# A Minibinder Across the Strands of a PRC-Barrel Protein

The target is a PRC-barrel domain-containing protein from Hyphomicrobiales.

Target sequence: MQPPPSFIGSDQPAPEPWDAAEAEWLLGQYALVGVTWAFDDGDLVGQYHDQVILTDPVTGISVACEGRWKGEMLVLPPALSWFERAKPGEYRLRSTGETVTNPDVLSTWRIAMDGR

Starting minibinder: NVYILYLTLLEEIEKALKNSKNYEEFQKQVKKRIRAFVKEAQKNGVDEDEIVLILMYVQDFIIFDYRMHFPRREQ

This is the structural model for those sequences.
């Protein structure tokens, strides 16, 4: 699955149709979110666990972080298909050492700074 | 301190938006400033999760500024 369009990149490709029912379902779900910022000389990877608190076809999907980053918020592009139902289980975030039990969804995002 | 680096980056992005004639020039300048920020943050020992978190805030700032400025610059 290709990563969603980067807001820092060039003009975005045509957006996905907004599935209002999926957006409503996603609201309130607990997500495990991985974000990669890709540079020529290496990637930076952040891993977060959070609750979806807003879904909007224009501004995107807002998630409220818990655990180490409690009190912080991420705004993700309005790409509902980039949230996948998670298999039941324990997920360990290597970057923070936190363990998340039975998150509802997983979402992985890549921002290509230099076209990689 | 990383907060000062972050505020400096936002100021540089705002300056780039005002001085750029089109989106491609703006994007090029922003990417350059972000790379410089990352290098300085790493040099100061800021951990990877925090750098990425800050960059996500920077992206949100860029989206807001872009929407506010580019229609006006084309007038």
């Amino acid at each position: 699955m290709q990563p969603p369009p980067s807001f820092i990149g060039s003009d975005q490709p045509a957006p996905e149709p907004w599935d209002a029912a999926e957006a409503e379902w996603l609201l309130g779900q607990y997500a495990l979110v991985g974000v990669t910022w890709a540079f020529d000389d290496g990637d930076l990877v952040g891993q977060y666990h959070d609750q979806v608190i807003l879904t909007d076809p224009v501004t995107g999907i807002s998630v409220a972080c818990e655990g180490r980053w409690k009190g912080e918020m991420l705004v993700l592009p309005p790409a509902l298909s980039w949230f996948e139902r998670a298999k039941p289980g324990e997920y360990r975030l290597r970057s923070t050492g936190e363990t998340v039990t039975n998150p509802d969804v997983l979402s992985t995002w890549r921002i290509a700074m230099d076209g990689r | 301190n990383v907060y000062i680096l972050y505020l400096t980056l936002l100021e540089e992005i705002e300056k780039a938006l005002k001085n750029s004639k089109n989106y491609e020039e703006f994007q090029k300048q922003v990417k350059k400033r972000i790379r410089a920020f990352v290098k300085e943050a790493q040099k100061n020992g800021v951990d990877e999760d925090e750098i990425v978190l800050i960059l996500m805030y920077v992206q949100d700032f860029i989206i807001f500024d872009y929407r506010m400025h580019f229609p006006r610059r084309e007038q």

The structures and the changes in binding described here are all computed; none has been measured.

## Helix 3 and its neighbour, helix 2

The starting design served as the first reference, the design against which each mutant was judged. The first mutant carried Q59->R, on binder helix 3. It was predicted to strengthen binding and became the new reference. Q59 had lain against target W37, and R59 kept that contact. Nearby, binder I62 gained target F7, while Y23 and Q27 each lost a minor contact. A likely reason is that arginine's long, positively charged side chain suits an aromatic surface such as W37 better than neutral glutamine does.

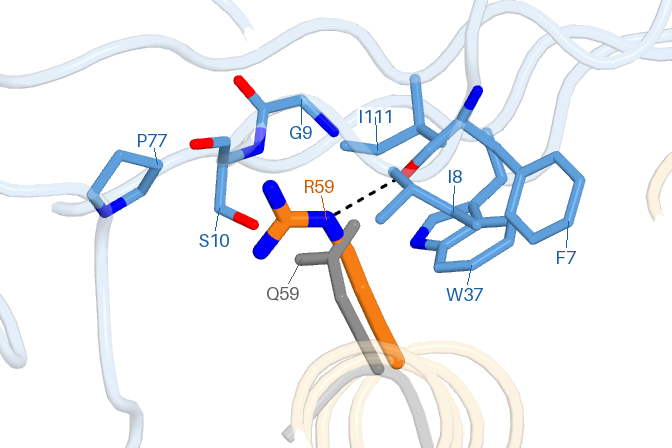
Q59->R in close-up, with the old side chain gray, the new one orange, and target residues including F7, I8, W37 and P77 in blue. Throughout, dashed lines are the polar contacts of just the one model drawn; the text follows the consensus of the predictions, so the two can differ.

The next mutant carried L53->A, in the middle of helix 3. The model expected it to bind far less well, so the reference stood. L53 had rested on target Y48, W69, E72 and L74, and its backbone had hydrogen-bonded to Y48. A53 kept only the backbone bond. Binder E48 also lost its packing on V45, and D49 its hydrogen bond to the backbone of Q47. Alanine is probably too small to fill the space that leucine had occupied.

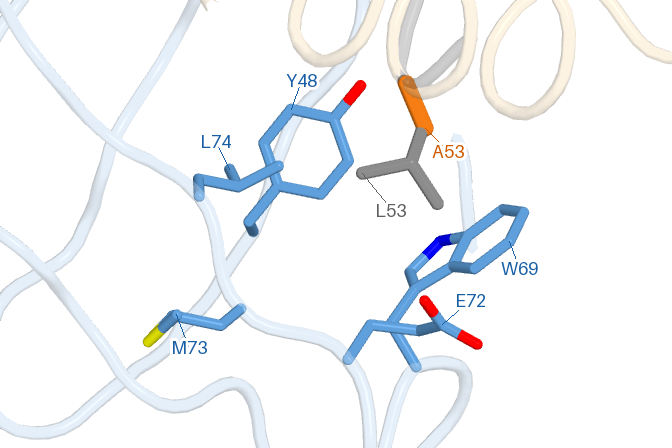
L53->A beside target residues Y48, W69, E72, M73 and L74.

K31->M/L55->I/Y57->L combined a change on helix 2 with two on helix 3. Together they were predicted to destabilize the complex severely, and the reference was kept. M31 still touched target M113 and added F7, and I55 stayed against W37 as L55 had. The clearest difference was at position 57: the tyrosine had hydrogen-bonded to target E72 and to the backbone of M73, whereas L57 had only a nonpolar contact with L74. Losing those polar bonds may have hurt, but the three changes were not separated.

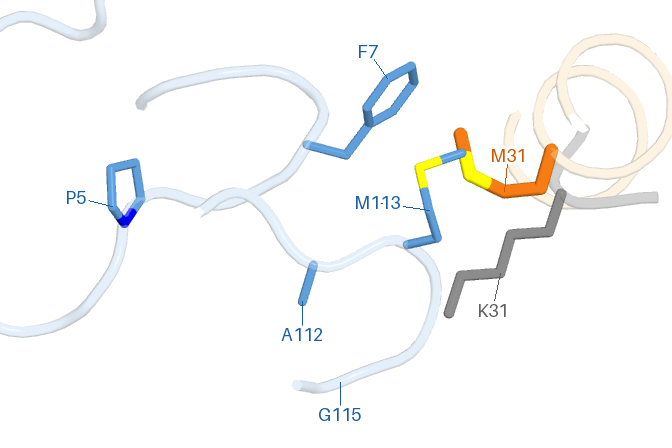
K31->M on helix 2, with target residues P5, F7, A112, M113 and G115.

I51->Y altered a helix 3 residue that packed on target L44. The predicted effect was negative, and the reference did not change. Y51 made only marginal contact with L44, and its neighbour E48 lost both its packing on V45 and its hydrogen bond to that residue's backbone. New polar contacts appeared elsewhere, including a salt bridge from binder K39 to target D41, but did not compensate in the prediction. The larger, partly polar tyrosine was probably a poor substitute for isoleucine beside a leucine.

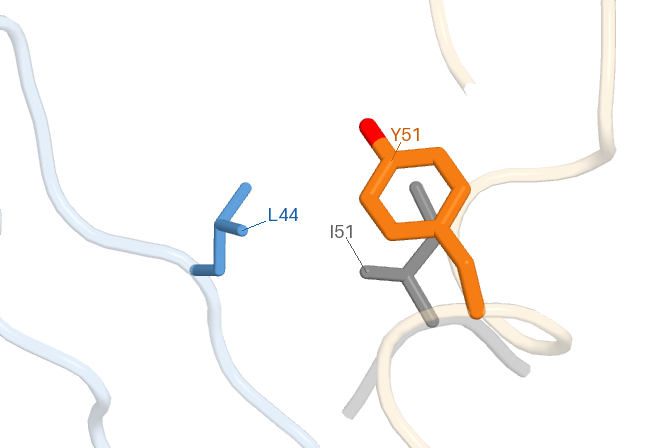
I51->Y next to target residue L44.

## The connecting loop and outlying positions

The mutant F26->Y/D47->E/F70->Q touched helix 2, the loop before helix 3, and a loop near the end of the chain. It was more likely to bind, by the model, and all three changes passed into the reference. D47 had formed a salt bridge with target R68, and E47, an acid one carbon longer, formed it too. Positions 26 and 70 had no steady target contact before or after. The contacts do not explain the gain, and it cannot be assigned to any one of the three.

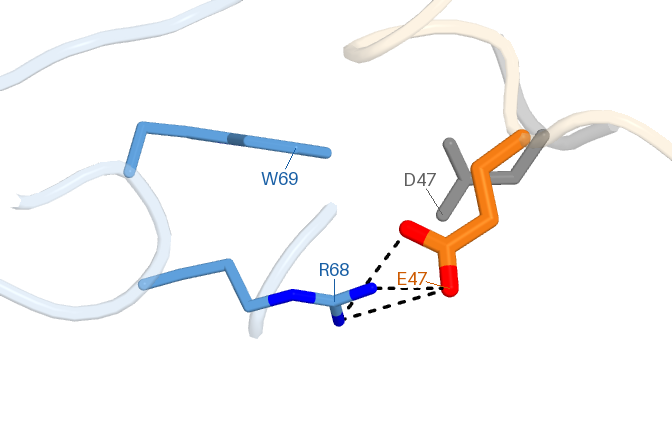
D47->E in the binder loop, with target residues R68 and W69.

Q29->N/L53->M/V58->A paired two positions lacking steady target contact, 29 on helix 2 and 58 on helix 3, with the central residue 53. This mutant was computed to be unfavorable, and the reference stayed in place. M53 kept the backbone bond to target Y48 and the packing on Y48, W69 and E72, but lost L74. The binder also shifted in its modelled position: Y57 lost its bond to the backbone of M73, and R59 moved from W37 to P77 and the backbone of V75. Methionine's different shape may fit less well than leucine's, though the companion changes leave that open.

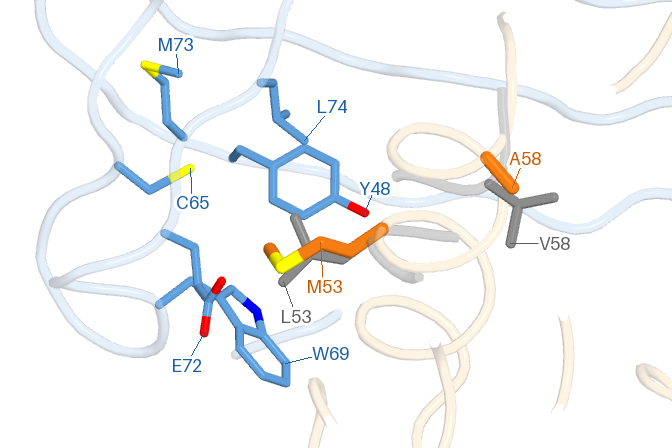
L53->M and V58->A, with target residues Y48, C65, W69, E72, M73 and L74.

## The nonpolar face of helix 3

V52->I enlarged a helix 3 side chain that sat among target V35, L44, V45, G46 and Y48. It was predicted to weaken binding, so valine remained in the reference. I52 kept every one of those contacts and added W37, and binder Y23 and I34 each gained a contact as well. The contact list therefore does not account for the result. One possibility is that the extra carbon was slightly too large for a snug site.

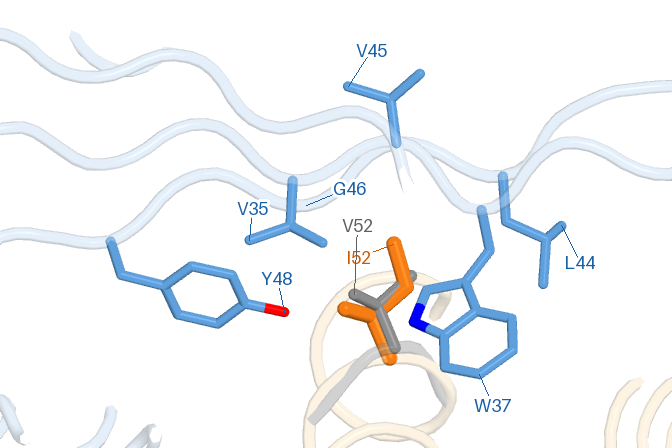
V52->I among target residues V35, W37, L44, V45, G46 and Y48.

D60->G removed a side chain towards the far end of helix 3. The mutant was less likely to bind, by the model, and the reference was unchanged. D60 had lain against target V75; G60 had no steady target contact, and I34 on helix 2 lost W37. Glycine has no side chain to offer and also tends to loosen a helix, which may be why the change was unfavorable.

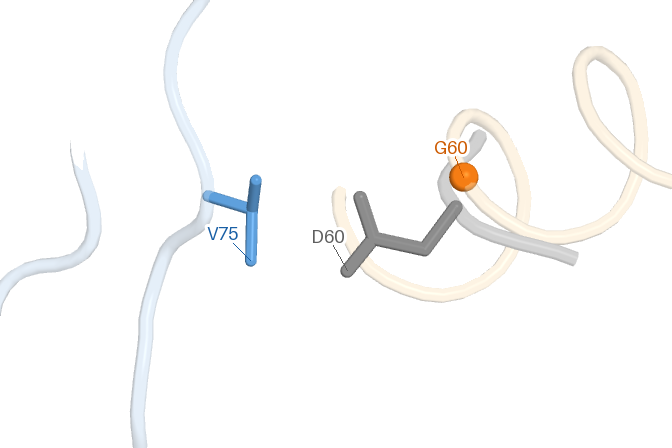
D60->G near target residue V75.

M56->L exchanged one nonpolar helix 3 residue for another. The predicted effect was negative, and methionine was retained. M56 had reached target V35, W37 and L74; L56 held V35 and L74 but not W37. Binder I34 lost W37 too, while V52 picked it up. The shorter leucine probably could not span the same surface.

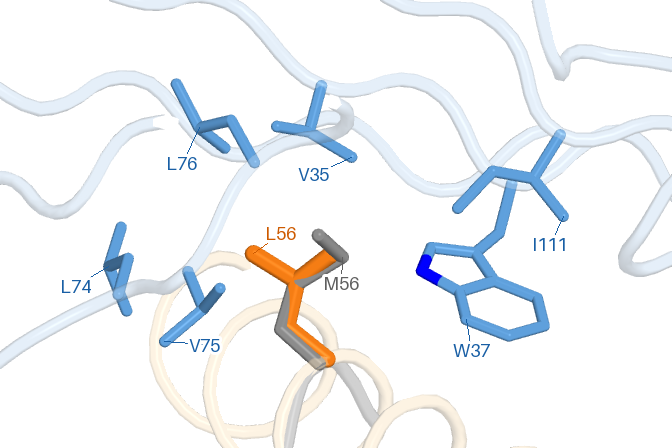
M56->L with target residues V35, W37, L74, V75, L76 and I111.

R59->W returned to the helix 3 position facing target W37. It was predicted to destabilize the complex, and R59 stayed in the reference. W59 kept W37 and added F7, P77 and I111, so it touched more of the target, not less. More contact evidently did not mean better predicted binding. The loss of arginine's positive charge is a plausible reason.

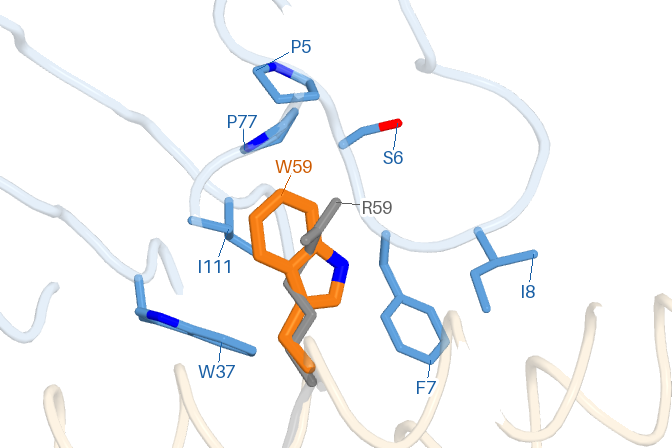
R59->W with target residues including F7, W37, P77 and I111.

V52->I/L53->F/R67->Y made three changes along helix 3. The mutant was computed to be strongly unfavorable, and the reference held. I52 gained target W37 but lost V45. F53 kept the packing of L53 and added C65, yet the backbone hydrogen bond to Y48 was gone. Y67 settled on P4, which R67 had only grazed. V52->I had been unfavorable alone, so it may have contributed; the bulkier ring at 53 is another candidate, but the shares of F53 and Y67 were not isolated.

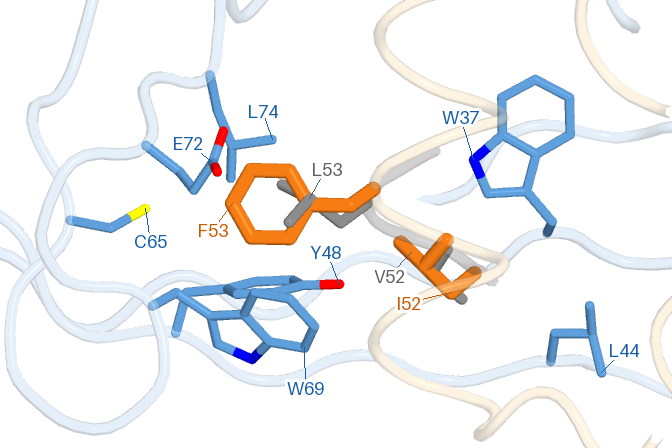
V52->I and L53->F with target residues W37, L44, Y48, C65, W69, E72 and L74.

## The polar rim and both helices

D49->E lengthened an acid near the start of helix 3. The predicted effect was close to nil, and the reference was left as it was. D49 had hydrogen-bonded to target S95, packed on Y48, W69 and S95, and bonded to Y48 through its backbone. E49 kept all of this and added side-chain bonds to W69 and to the backbone of Q47, while binder E48 lost its packing on V45. With the same charge and similar reach, either acid seems to serve here.

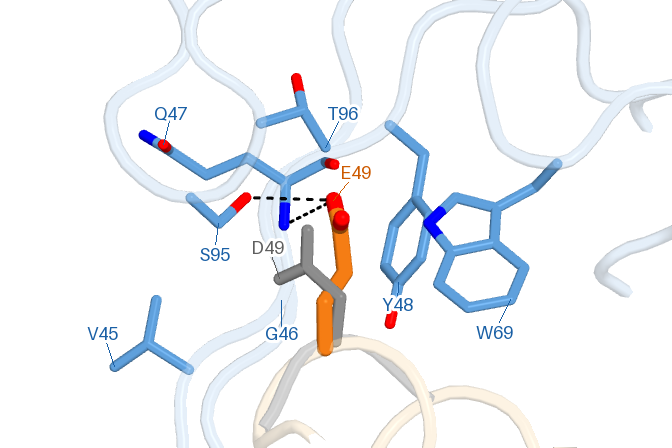
D49->E with target residues V45, G46, Q47, Y48, W69, S95 and T96.

K31->N/V38->I/M56->Q changed two helix 2 positions and one on helix 3. Together they were predicted to weaken binding, and none was carried forward. N31 still touched target M113, and I38 still lay on F39 and L44. Q56 kept V35 and L74 but replaced its packing on W37 with a hydrogen bond. Binder I34 lost W37 and F39, and I51 lost L44. Polar glutamine may suit this nonpolar patch poorly, though the other two changes could also have mattered.

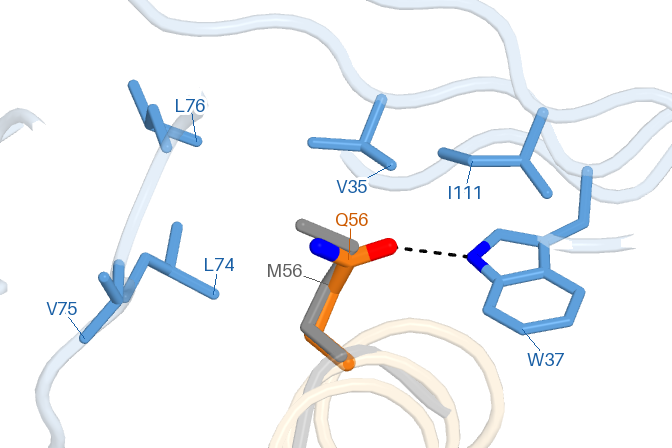
M56->Q with target residues V35, W37, L74, V75, L76 and I111.

R59->Q put glutamine back at position 59, now alongside the later changes in the reference. It was less likely to bind, by the model, so arginine stayed. Q59 left target W37 for F7 and I8, while V52 gained W37. The result agrees with the first mutant, and again suggests that a long, charged side chain suits this spot.

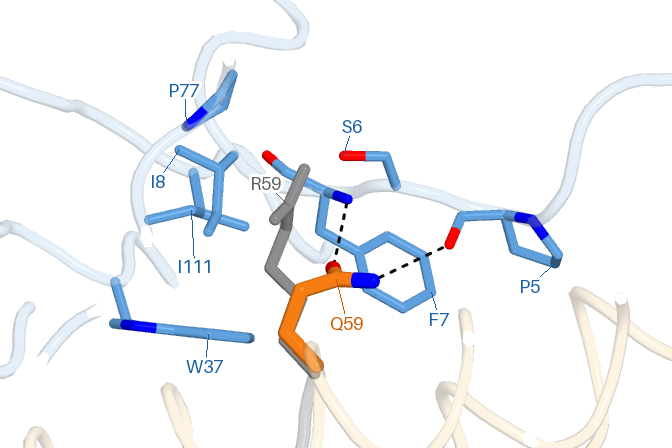
R59->Q with target residues including F7, I8, W37, P77 and I111.

E48->L/L55->W/I62->Y replaced three helix 3 residues that all touched the target. The mutant was predicted to bind far less well, and the reference was kept. E48 had contacted L44 and V45, L55 had lain on W37, and I62 on F7 and I8. The model could not place this mutant reliably on the target, so its new contacts cannot be read. Losing a charge and adding two bulky rings may have upset the fit, but no single change can be blamed.

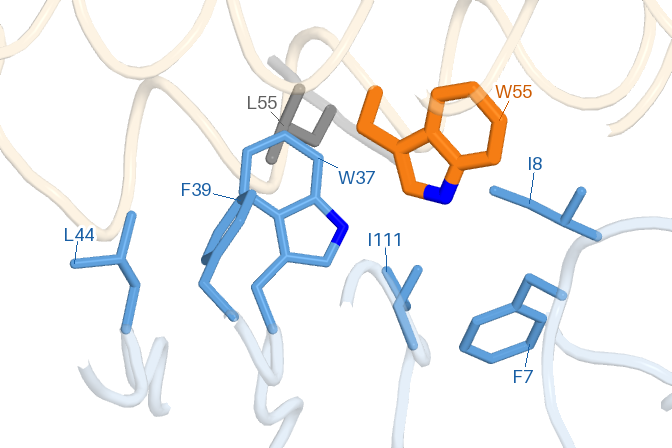
L55->W with target residues F7, I8, W37, F39, L44 and I111.

K39->R swapped one positive residue for another at the edge of helix 2. Predicted binding was essentially unchanged, and the reference kept its lysine. K39 had made only slight contact with target D41, and R39 made no steady contact. A position that touches the target so little probably has little influence.

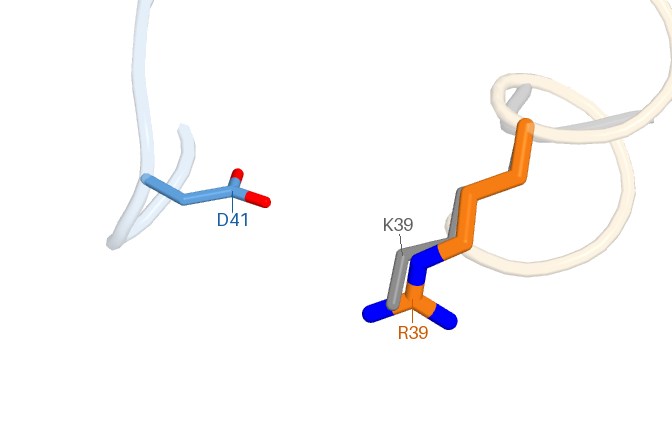
K39->R near target residue D41.

D49->E/R59->A/I62->A combined the acid swap with two truncations on helix 3. The mutant was predicted to weaken binding, and the reference stood. E49 now formed a salt bridge with target R68 and kept W69, but lost its contacts with Y48 and S95. A59 still touched W37, while A62 touched nothing steadily, where I62 had met F7 and I8. The binder shifted, and I34 and V38 on helix 2 lost F39. As D49->E alone had made little difference, the truncations are the likelier cause, though they were not separated.

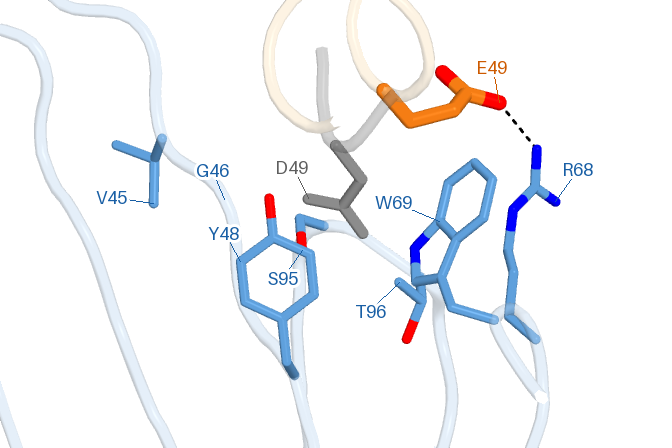
D49->E with target residues V45, G46, Y48, R68, W69, S95 and T96.

The best design was therefore the reference carrying Q59->R/F26->Y/D47->E/F70->Q, predicted to bind far better than the starting design.

Best design: NVYILYLTLLEEIEKALKNSKNYEEYQKQVKKRIRAFVKEAQKNGVEEDEIVLILMYVRDFIIFDYRMHQPRREQ

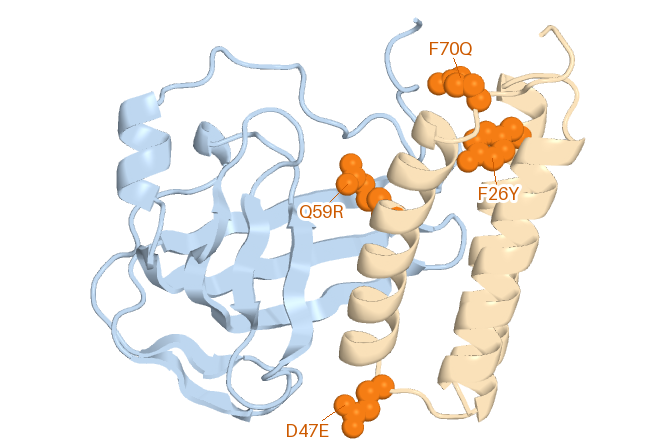
The whole complex, with the target pale blue, the binder pale orange, and the side chains that differ from the start shown as orange spheres.

## What this target wants from a binder

The predictions favor a nonpolar helix face laid across the target's strands, with charged residues around it. At its centre, position 53 needs leucine: alanine alone was very costly, and mutants with methionine or phenylalanine there also did worse, though in company. Position 52 favors valine over isoleucine, 51 isoleucine over tyrosine, and 56 methionine over leucine. Glutamine at 56 was tried only alongside other changes.

Position 59, facing target W37, favors arginine over glutamine or tryptophan. Position 60 favors aspartate over glycine. An acid at 47 can pair with target R68, but the benefit of glutamate over aspartate is unproven. At 49 either acid appears acceptable, as does either lysine or arginine at 39.

Y57, with its bonds to target E72 and M73, looks worth keeping, as do E48, L55 and I62, but none was tested alone. What to avoid is trimming the central leucine, adding bulk at 51 or 52, and assuming that more contacts mean stronger predicted binding: V52->I and R59->W both gained contacts and still fared worse.